# Side-chain swaps in a minibinder against PhoB

The target is the phosphate regulon transcriptional regulatory protein PhoB.

Target sequence: MYGSILVVDDDATIRELLAGNLSNAGYRVSCAHDVPGAEAALRDMRPDLALLDWVLPGTSGVTFARQLRSDQRTAHVSIIVVSGRSAEQDRVAALESGADDYVTKPFSMRELLARIKAVLRRRAPQRGDEIVEIAGLRFDPAARRVSAGDEDIELWATEYRLLHFFMTHPERVFSRAKLLDEVWGDHVFVEERTVDVHIRRLRQALEATGHGDLIETVRGVGYRLRSQPPRPMTLAGRAPRREPAVAAPRVTAP

Starting binder: MTEEERQAERQLRFFRNYLEYLKRQVEENEDEGDPISADHIRYLFEDSGVGFFDVSNFSPEQLEELRRAKEEFYEFIREYAKRQ

Computed backbone of the complex, before any changes:
Amino acid sequence: MYGSILVVDDDATIRELLAGNLSNAGYRVSCAHDVPGAEAALRDMRPDLALLDWVLPGTSGVTFARQLRSDQRTAHVSIIVVSGRSAEQDRVAALESGADDYVTKPFSMRELLARIKAVLRRRAPQRGDEIVEIAGLRFDPAARRVSAGDEDIELWATEYRLLHFFMTHPERVFSRAKLLDEVWGDHVFVEERTVDVHIRRLRQALEATGHGDLIETVRGVGYRLRSQPPRPMTLAGRAPRREPAVAAPRVTAP
Amino acid sequence: MTEEERQAERQLRFFRNYLEYLKRQVEENEDEGDPISADHIRYLFEDSGVGFFDVSNFSPEQLEELRRAKEEFYEFIREYAKRQ
């Protein structure tokens, strides 16, 4: 499950449409038809993102966005305001109330899903330019370089993105569907077997430096990157220095 | 019904709900004096339409229902364009 979303819209058709599509995309969804309902839902869940209709009975969606931003418990929740016809001043007002994005009705479902994914990707700064090193494999996003020791590893764009995703989530098992979502983006026409091809290509690119075994197949489930390969006995000298990079604990975490 | 057929039925329901949403929005915008162009409605339909679904699991009946819904909405767009 990718995350949790609170949908606040007084139109039952819109709530059903959004809940269905977001759930199908792997999100946990809660719905409310007004601000009191949304506040009740917030007591039971902590959403990663709120989709707020501007026009709600009683308290407006932009007023609620300000309320969410002013409360330390919810200030971090990503907010997308969804609104009917919009003048430019309405878009500005929503963004000034603390919304991360503003979407006009009628909306493209594909575009809305892409905006949600983009906003959630930015929620907490992972150090996107931060160097990640696992088992001697070094990923430098700022320089767009992958290396092992002094040896550069050339990766094509998909393998590059795939490796970065794995290295920032070591030990976690990801299904083919999840990998499609995270690495390929909007990909409803890309077959899950495409993931297998790119995993094979990634392993092959890593083989020359001995890192091909880091990408593990978990039968019946998917793939993961191990933070340590199977270890051969080292006779003398020290093994390469090892730092726990997973959740580099709290380098960036709250 | 297989799990794949149940998933396809949910997708069809969501698609039909989206088409009804678009039709309602067109009518509401007309009533408020701010009509949405027919080209814009076509864009939304095509961008969020069947290309968004994996239809490989659809039964022949579900494929026909999808085709009919698409034809009906193109007819709606065509009639709407005449009024603009």
């Amino acid at each position: 499950m990718y995350g949790s979303i609170l949908v606040v819209d007084d139109d039952a058709t819109i709530r059903e449409l959004l809940a269905g599509n977001l759930s199908n995309a792997g999100y946990r969804v809660s719905c409310a038809h007004d601000v009191p309902g949304a506040e009740a839902a917030l007591r039971d869940m902590r959403p990663d993102l709120a989709l707020l209709d501007w026009v709600l009975p009683g308290t407006s969606g932009v007023t609620f966005a300000r309320q969410l931003r002013s409360d330390q418990r919810t200030a971090h929740v990503s907010i997308i305001v969804v609104s009917g016809r919009s003048a430019e001043q309405d878009r500005v007002a929503a963004l000034e109330s603390g919304a991360d994005d503003y979407v006009t009705k009628p909306f493209s479902m594909r575009e809305l899903l892409a905006r949600i994914k983009a906003v959630l990707r930015r929620r907490a700064p992972q150090r996107g330019d931060e160097i990640v090193e696992i088992a001697g494999l070094r990923f430098d996003p700022a320089a767009r370089r992958v290396s092992a020791g002094d040896e550069d590893i050339e990766l094509w764009a998909t393998e590059y993105r795939l490796l970065h995703f794995f290295m920032t989530h070591p030990e976690r098992v990801f299904s083919r569907a999840k990998l499609l979502d995270e690495v390929w983006g909007d990909h409803v026409f890309v077959e899950e077997r495409t993931v297998d091809v790119h995993i094979r290509r990634l392993r092959q690119a890593l083989e020359a430096t001995g890192h091909g075994d880091l990408i593990e197949t978990v039968r019946g489930v998917g793939y993961r990157l191990r933070s340590q390969p199977p270890r051969p006995m080292t006779l003398a000298g020290r093994a390469p220095r090892r730092e726990p990079a997973v959740a580099a604990p709290r380098v960036t975490a709250p | 019904m297989t799990e794949e057929e149940r998933q396809a039925e949910r997708q069809l329901r969501f698609f039909r709900n989206y088409l009804e949403y678009l039709k309602r929005q067109v009518e509401e915008n007309e009533d408020e004096g701010d009509p949405i162009s027919a080209d814009h409605i076509r864009y939304l339909f095509e961008d969020s339409g069947v290309g968004f679904f994996d239809v490989s699991n659809f039964s022949p009946e579900q494929l026909e229902e999808l085709r009919r819904a698409k034809e009906e909405f193109y007819e709606f767009i065509r009639e709407y364009a005449k009024r603009q």

Nothing here is measured at the bench: every structure and every effect on binding is a model's prediction.

## F14->L/G51->V

The binder's F14, in helix 1, packs against target G20, while its loop residue G51 has no steady contact. So here's the deal with this variant: it's predicted to bind better than the start, and it becomes the reference.

L14 keeps the G20 contact, and V51 now rests against target R110. Valine offers nonpolar surface that glycine lacks, which may help, though either swap could be responsible.

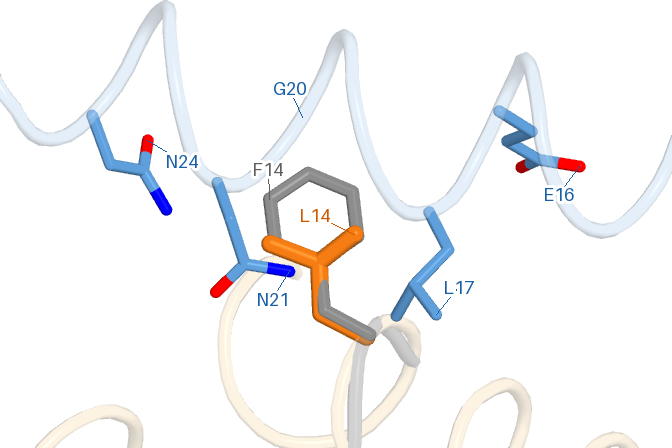
F14->L near target L17, G20 and N21, with the old side chain gray, the new one orange and target residues blue. Only one of the repeated predictions is pictured each time, with dashes for its possible hydrogen bonds; the discussion ignores those that don't recur across predictions.

## Y21->R/V50->R/V51->D

Binder Y21 sits against target I14, L17, P106 and F107 and hydrogen-bonds to the F107 backbone. Binder V50, in helix 2, has no regular partner, and V51 touches target R110. We'd expect this variant to bind far more weakly than the reference.

The model can't place it with confidence. Putting a charge where a ring meets a hydrophobic patch is a plausible cause, but two other charges arrive with it.

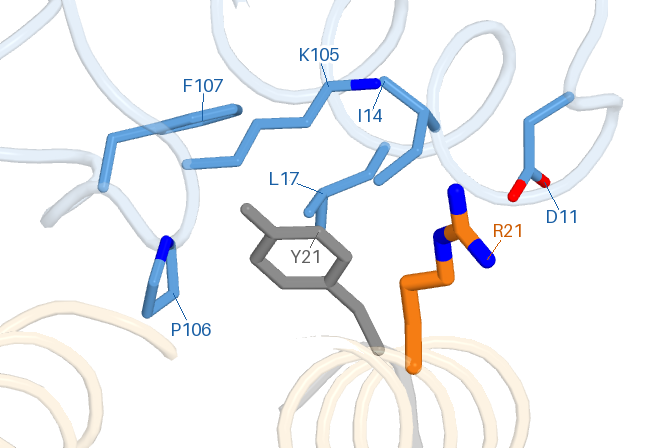
Y21->R among target I14, L17, P106 and F107.

## Y21->E/V50->I

This pair replaces the same patch-covering tyrosine and the noncontacting V50. It appears highly detrimental to predicted binding.

Again there's no trustworthy pose. Valine to isoleucine is mild, so suspicion falls on position 21, where neither charge seems able to stand in for the ring.

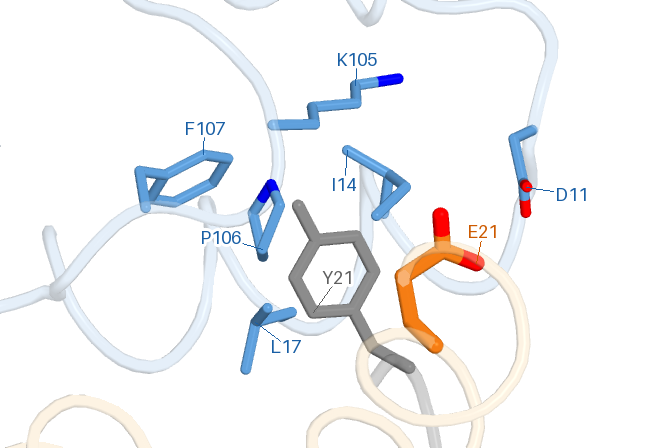
Y21->E beside target I14, L17, P106 and F107.

## F52->I

The binder's loop residue F52 lies against target N21 and M109. The predicted outcome is a complex about as stable as before, so the reference stays.

I52 makes no lasting contact, and binder Q25 loses target K105, but binder V50 picks up target M109. That neighboring hydrophobe may compensate for the missing ring.

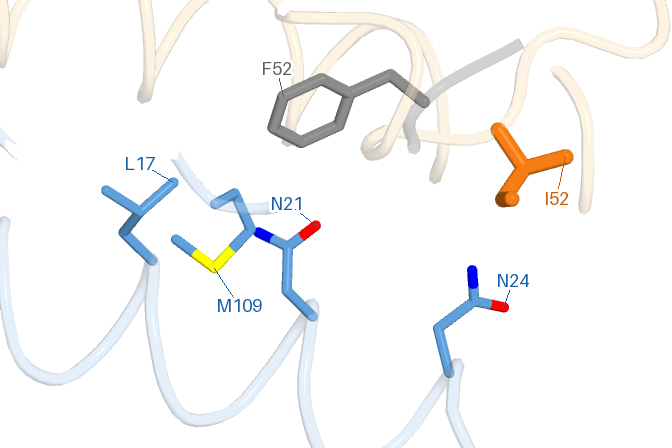
F52->I near target N21 and M109.

## R24->I/I36->P/S48->R

Binder R24 forms a salt bridge with target D11, loop residue I36 leans on target P106, and S48 in helix 2 grazes target R110. With these swaps, the modelled complex is much less stable.

No reliable pose emerges. The lost salt bridge, a proline-constrained loop and a new positive charge near target R110 could all contribute.

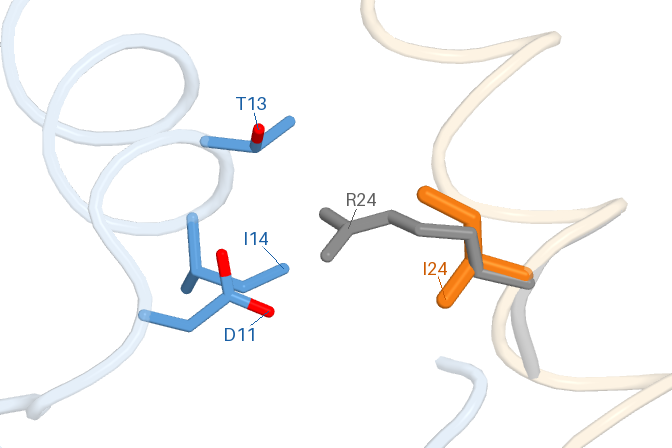
R24->I near target D11, T13 and I14, with the variant laid onto the earlier design's pose.

## L14->M/Y18->F

Binder L14 covers target G20, while binder Y18 packs on target L17 and hydrogen-bonds to the target's F107 backbone. The swaps look conservative, but predicted binding is far worse.

The binder's placement is uncertain. Phenylalanine lacks tyrosine's hydroxyl, so a lost hydrogen bond is a reasonable guess, although the more flexible methionine may matter too.

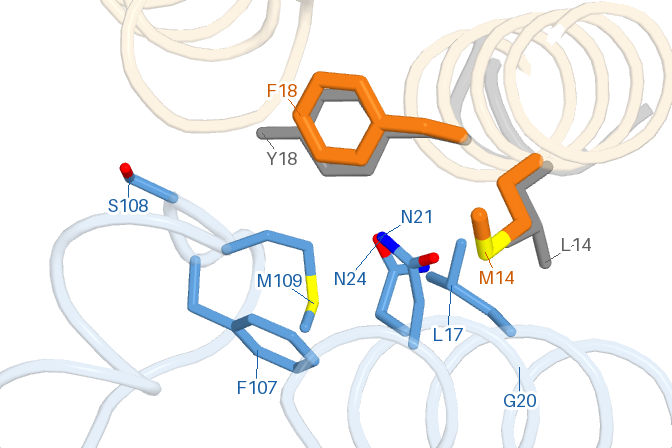
L14->M/Y18->F near target L17, G20 and F107.

## R13->S/L22->M

In helix 1, binder R13 pairs with target E16, and binder L22 only brushes target P106. For this variant, we'd expect weaker binding than the reference's.

There's no dependable pose to inspect. Serine can't make the salt bridge, which may explain the drop, but neither swap is tested alone.

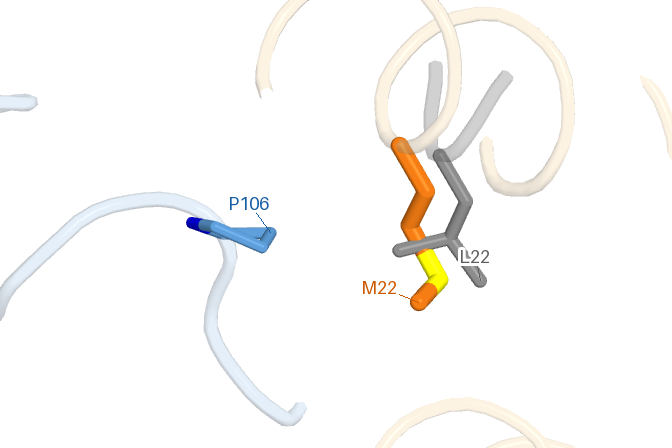
L22->M next to target P106.

## S48->W

Binder S48 makes only glancing contact with target R110 in the reference. S48->W appears detrimental to binding in the prediction.

The model doesn't settle on a pose. Tryptophan is probably too bulky here, which would also fit the earlier variant carrying arginine at this position.

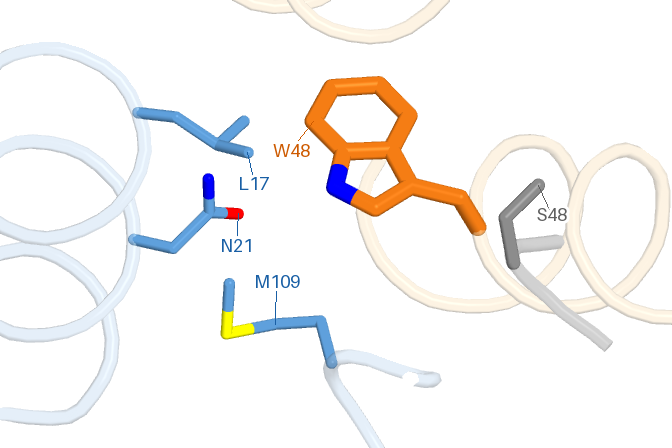
S48->W near target L17, N21 and M109.

## Y18->I/V50->E

Binder Y18 contacts target L17 and the F107 backbone, while binder V50 has no consistent partner. The computed outcome is a destabilized complex.

The docking is again uncertain. Like phenylalanine, isoleucine can't supply a side-chain hydrogen bond, which points to the tyrosine's hydroxyl without proving the case.

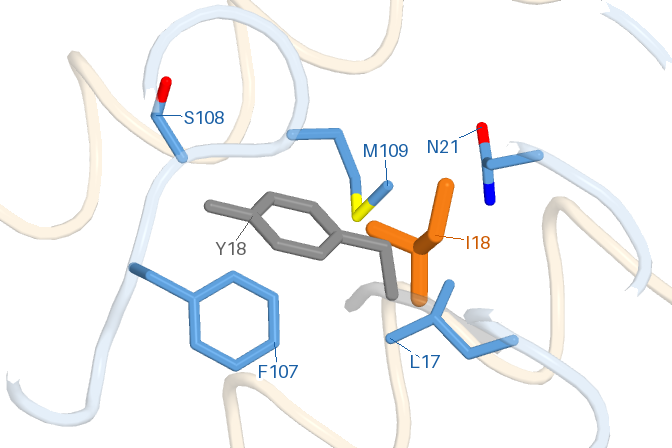
Y18->I near target L17, F107 and M109.

## Q11->L

Binder Q11, in helix 1, just reaches target N24. Assuming the binder acquires leucine here, the complex is predicted to be less stable.

No convincing pose comes out. The target's asparagine may prefer a polar neighbor, but such a faint original contact explains little.

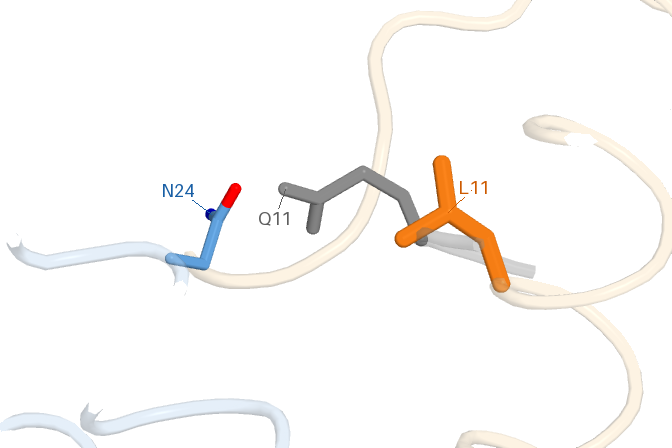
Q11->L beside target N24.

## Q25->L/Y43->Q/D47->F

Binder Q25 packs against target K105 and P106, and Y43 in helix 2 has no steady contact. Binder D47 hydrogen-bonds to target S108 and holds target R110 through packing, a backbone hydrogen bond and a salt bridge. Here's the deal: this variant is predicted to bind much worse.

It can't be positioned reliably. Phenylalanine can't reproduce aspartate's charge pairing, making D47->F the likeliest of three suspects.

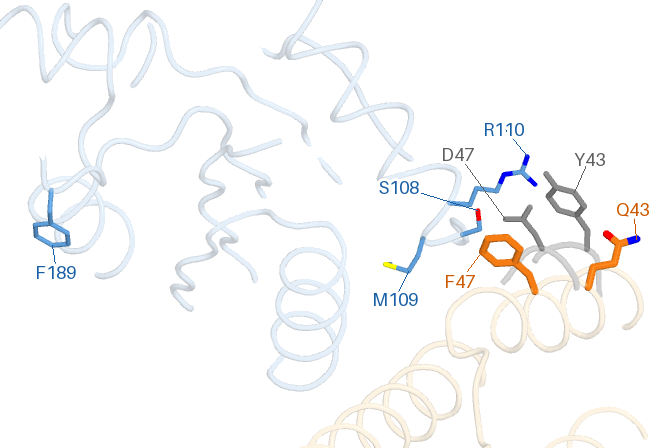
D47->F and Y43->Q near target S108, M109 and R110.

## N17->L

Binder N17, in helix 1, barely reaches target T13 and E16. We'd expect this variant to bind far more strongly, and it takes over as the reference.

The new leucine packs against both residues, and this time a single swap earns the credit. It probably covers the threonine's methyl group and the glutamate's carbon stem, since even polar residues offer nonpolar surface. Leucine also suits a helix better than asparagine does.

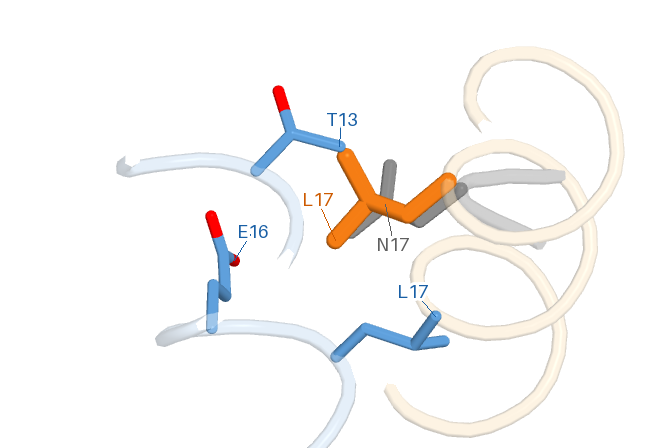
N17->L against target T13, E16 and L17.

## L17->R/D47->N

Binder L17 rests on target T13 and E16, while binder D47 engages target S108 and R110. The pair of swaps appears strongly detrimental to modelled binding.

Binder R17 gains a salt bridge to target E16 but loses the T13 packing, and binder R24 loses a hydrogen bond to that threonine. The neutral N47 only skims target S108 and R110. The new salt bridge apparently can't make up for these losses.

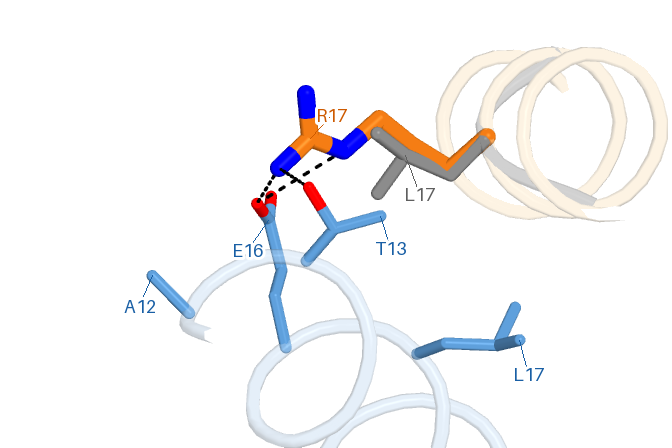
L17->R near target T13 and E16, with the old binder laid onto the new pose.

## L17->R/V51->A

Again binder L17 starts out on target T13 and E16, and binder V51 on target R110. The predicted outcome is a heavily destabilized complex.

Binder R17 keeps both contacts and adds the E16 salt bridge, and A51 still touches target R110, so the contacts don't explain the drop. Both arginine variants fare badly, suggesting a preference for leucine, though each carries a second swap.

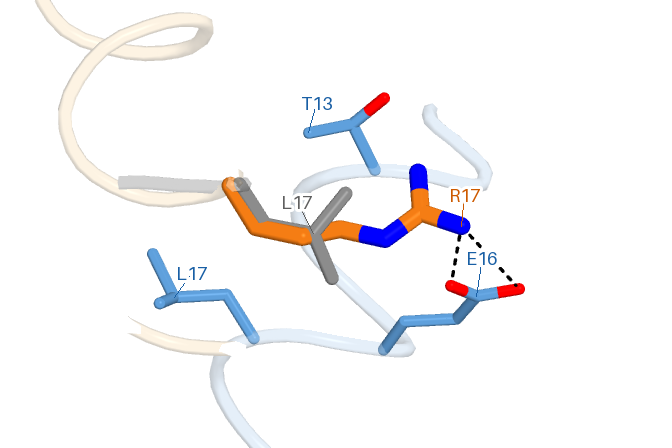
L17->R beside target T13, E16 and L17.

## Q11->N/Q25->E/V50->E

In the current reference, binder Q11 and V50 have no steady contacts, and Q25 lies against target K105 and P106. With these three swaps, the complex is expected to be more stable, making this the new reference.

Binder N11 and Q7 both gain hydrogen bonds to target N24, and binder L44 picks up target F107. Binder E25 retains only P106, and E50 has no steady partner. On the other side of the ledger, binder R24 loses its hydrogen bond to target T13, and binder D47 comes close to the like-charged target E111.

The polar pairing at N24 may drive the gain and would fit leucine's poor showing at position 11, but no swap is isolated.

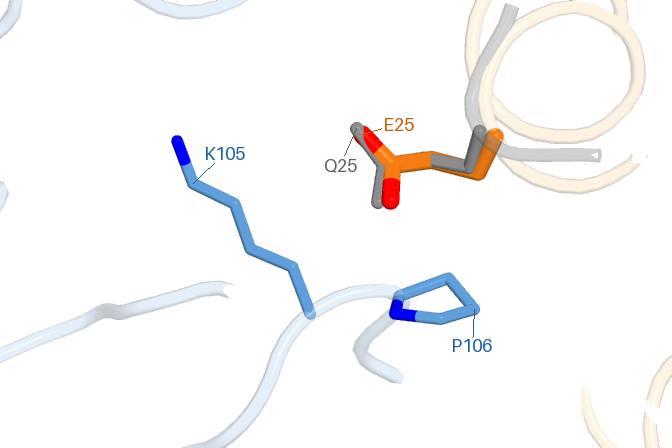
Q25->E near target K105 and P106.

## E20->I

Binder E20, in helix 1, has no steady contact with the target. Predicted binding comes out about the same with isoleucine, so the reference stays.

I20 finds no partner either, presumably because added nonpolar surface helps little when the target is out of reach.

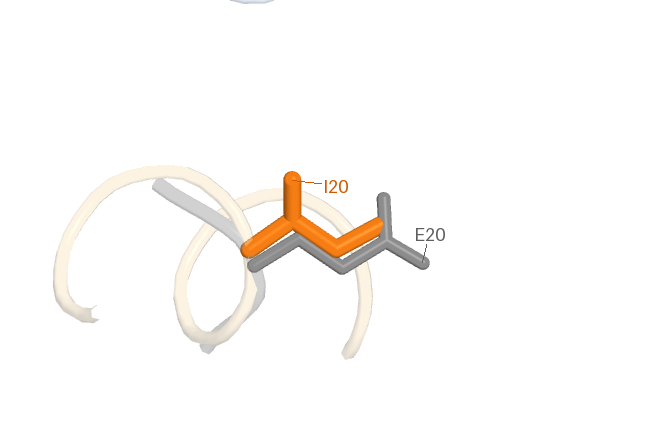
E20->I, with no target residue close enough to draw.

## What the predictions favor

The best design overall carries Q11->N/F14->L/N17->L/Q25->E/V50->E/G51->V. It's predicted to bind far better than the start, with a confidently modelled interface.

Final binder: MTEEERQAERNLRLFRLYLEYLKREVEENEDEGDPISADHIRYLFEDSGEVFFDVSNFSPEQLEELRRAKEEFYEFIREYAKRQ

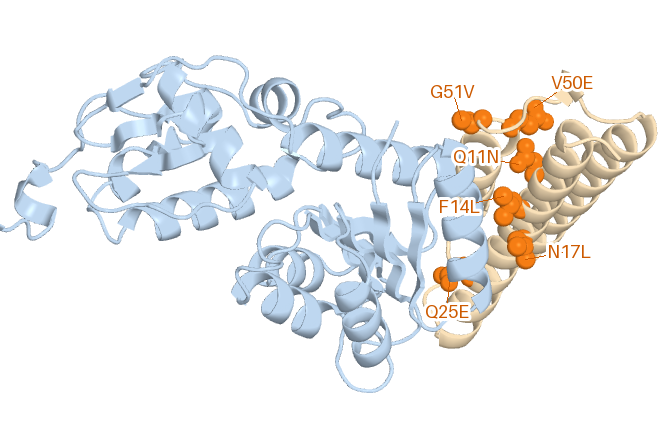
The final complex, with the target pale blue, the binder pale orange and side chains that differ from the start as orange spheres.

On binder helix 1, the predictions favor leucine at 17 against target E16, the clearest single gain, and leucine at 14 over target G20. They favor tyrosines at 18 and 21, which together cover target I14, L17, P106 and F107 and hydrogen-bond to the F107 backbone. Around that core, binder R13 and R24 pair with target E16 and D11, while the amides of binder Q7 and N11 meet target N24.

Further along the binder, I36 and L44 provide nonpolar packing on target P106, aspartate at 47 pairs with target R110, and a small serine at 48 bonds to target S108. Binder V51 and F52 add packing around target R110. Positions 20 and 52 tolerate isoleucine, without a predicted gain.

The predictions argue against leucine at binder position 11 and bulk at 48. Less firmly, since those swaps come in combinations, they disfavor a charge at 21, arginine at 17, and losing the hydroxyl at 18 or the salt bridges at 13, 24 and 47.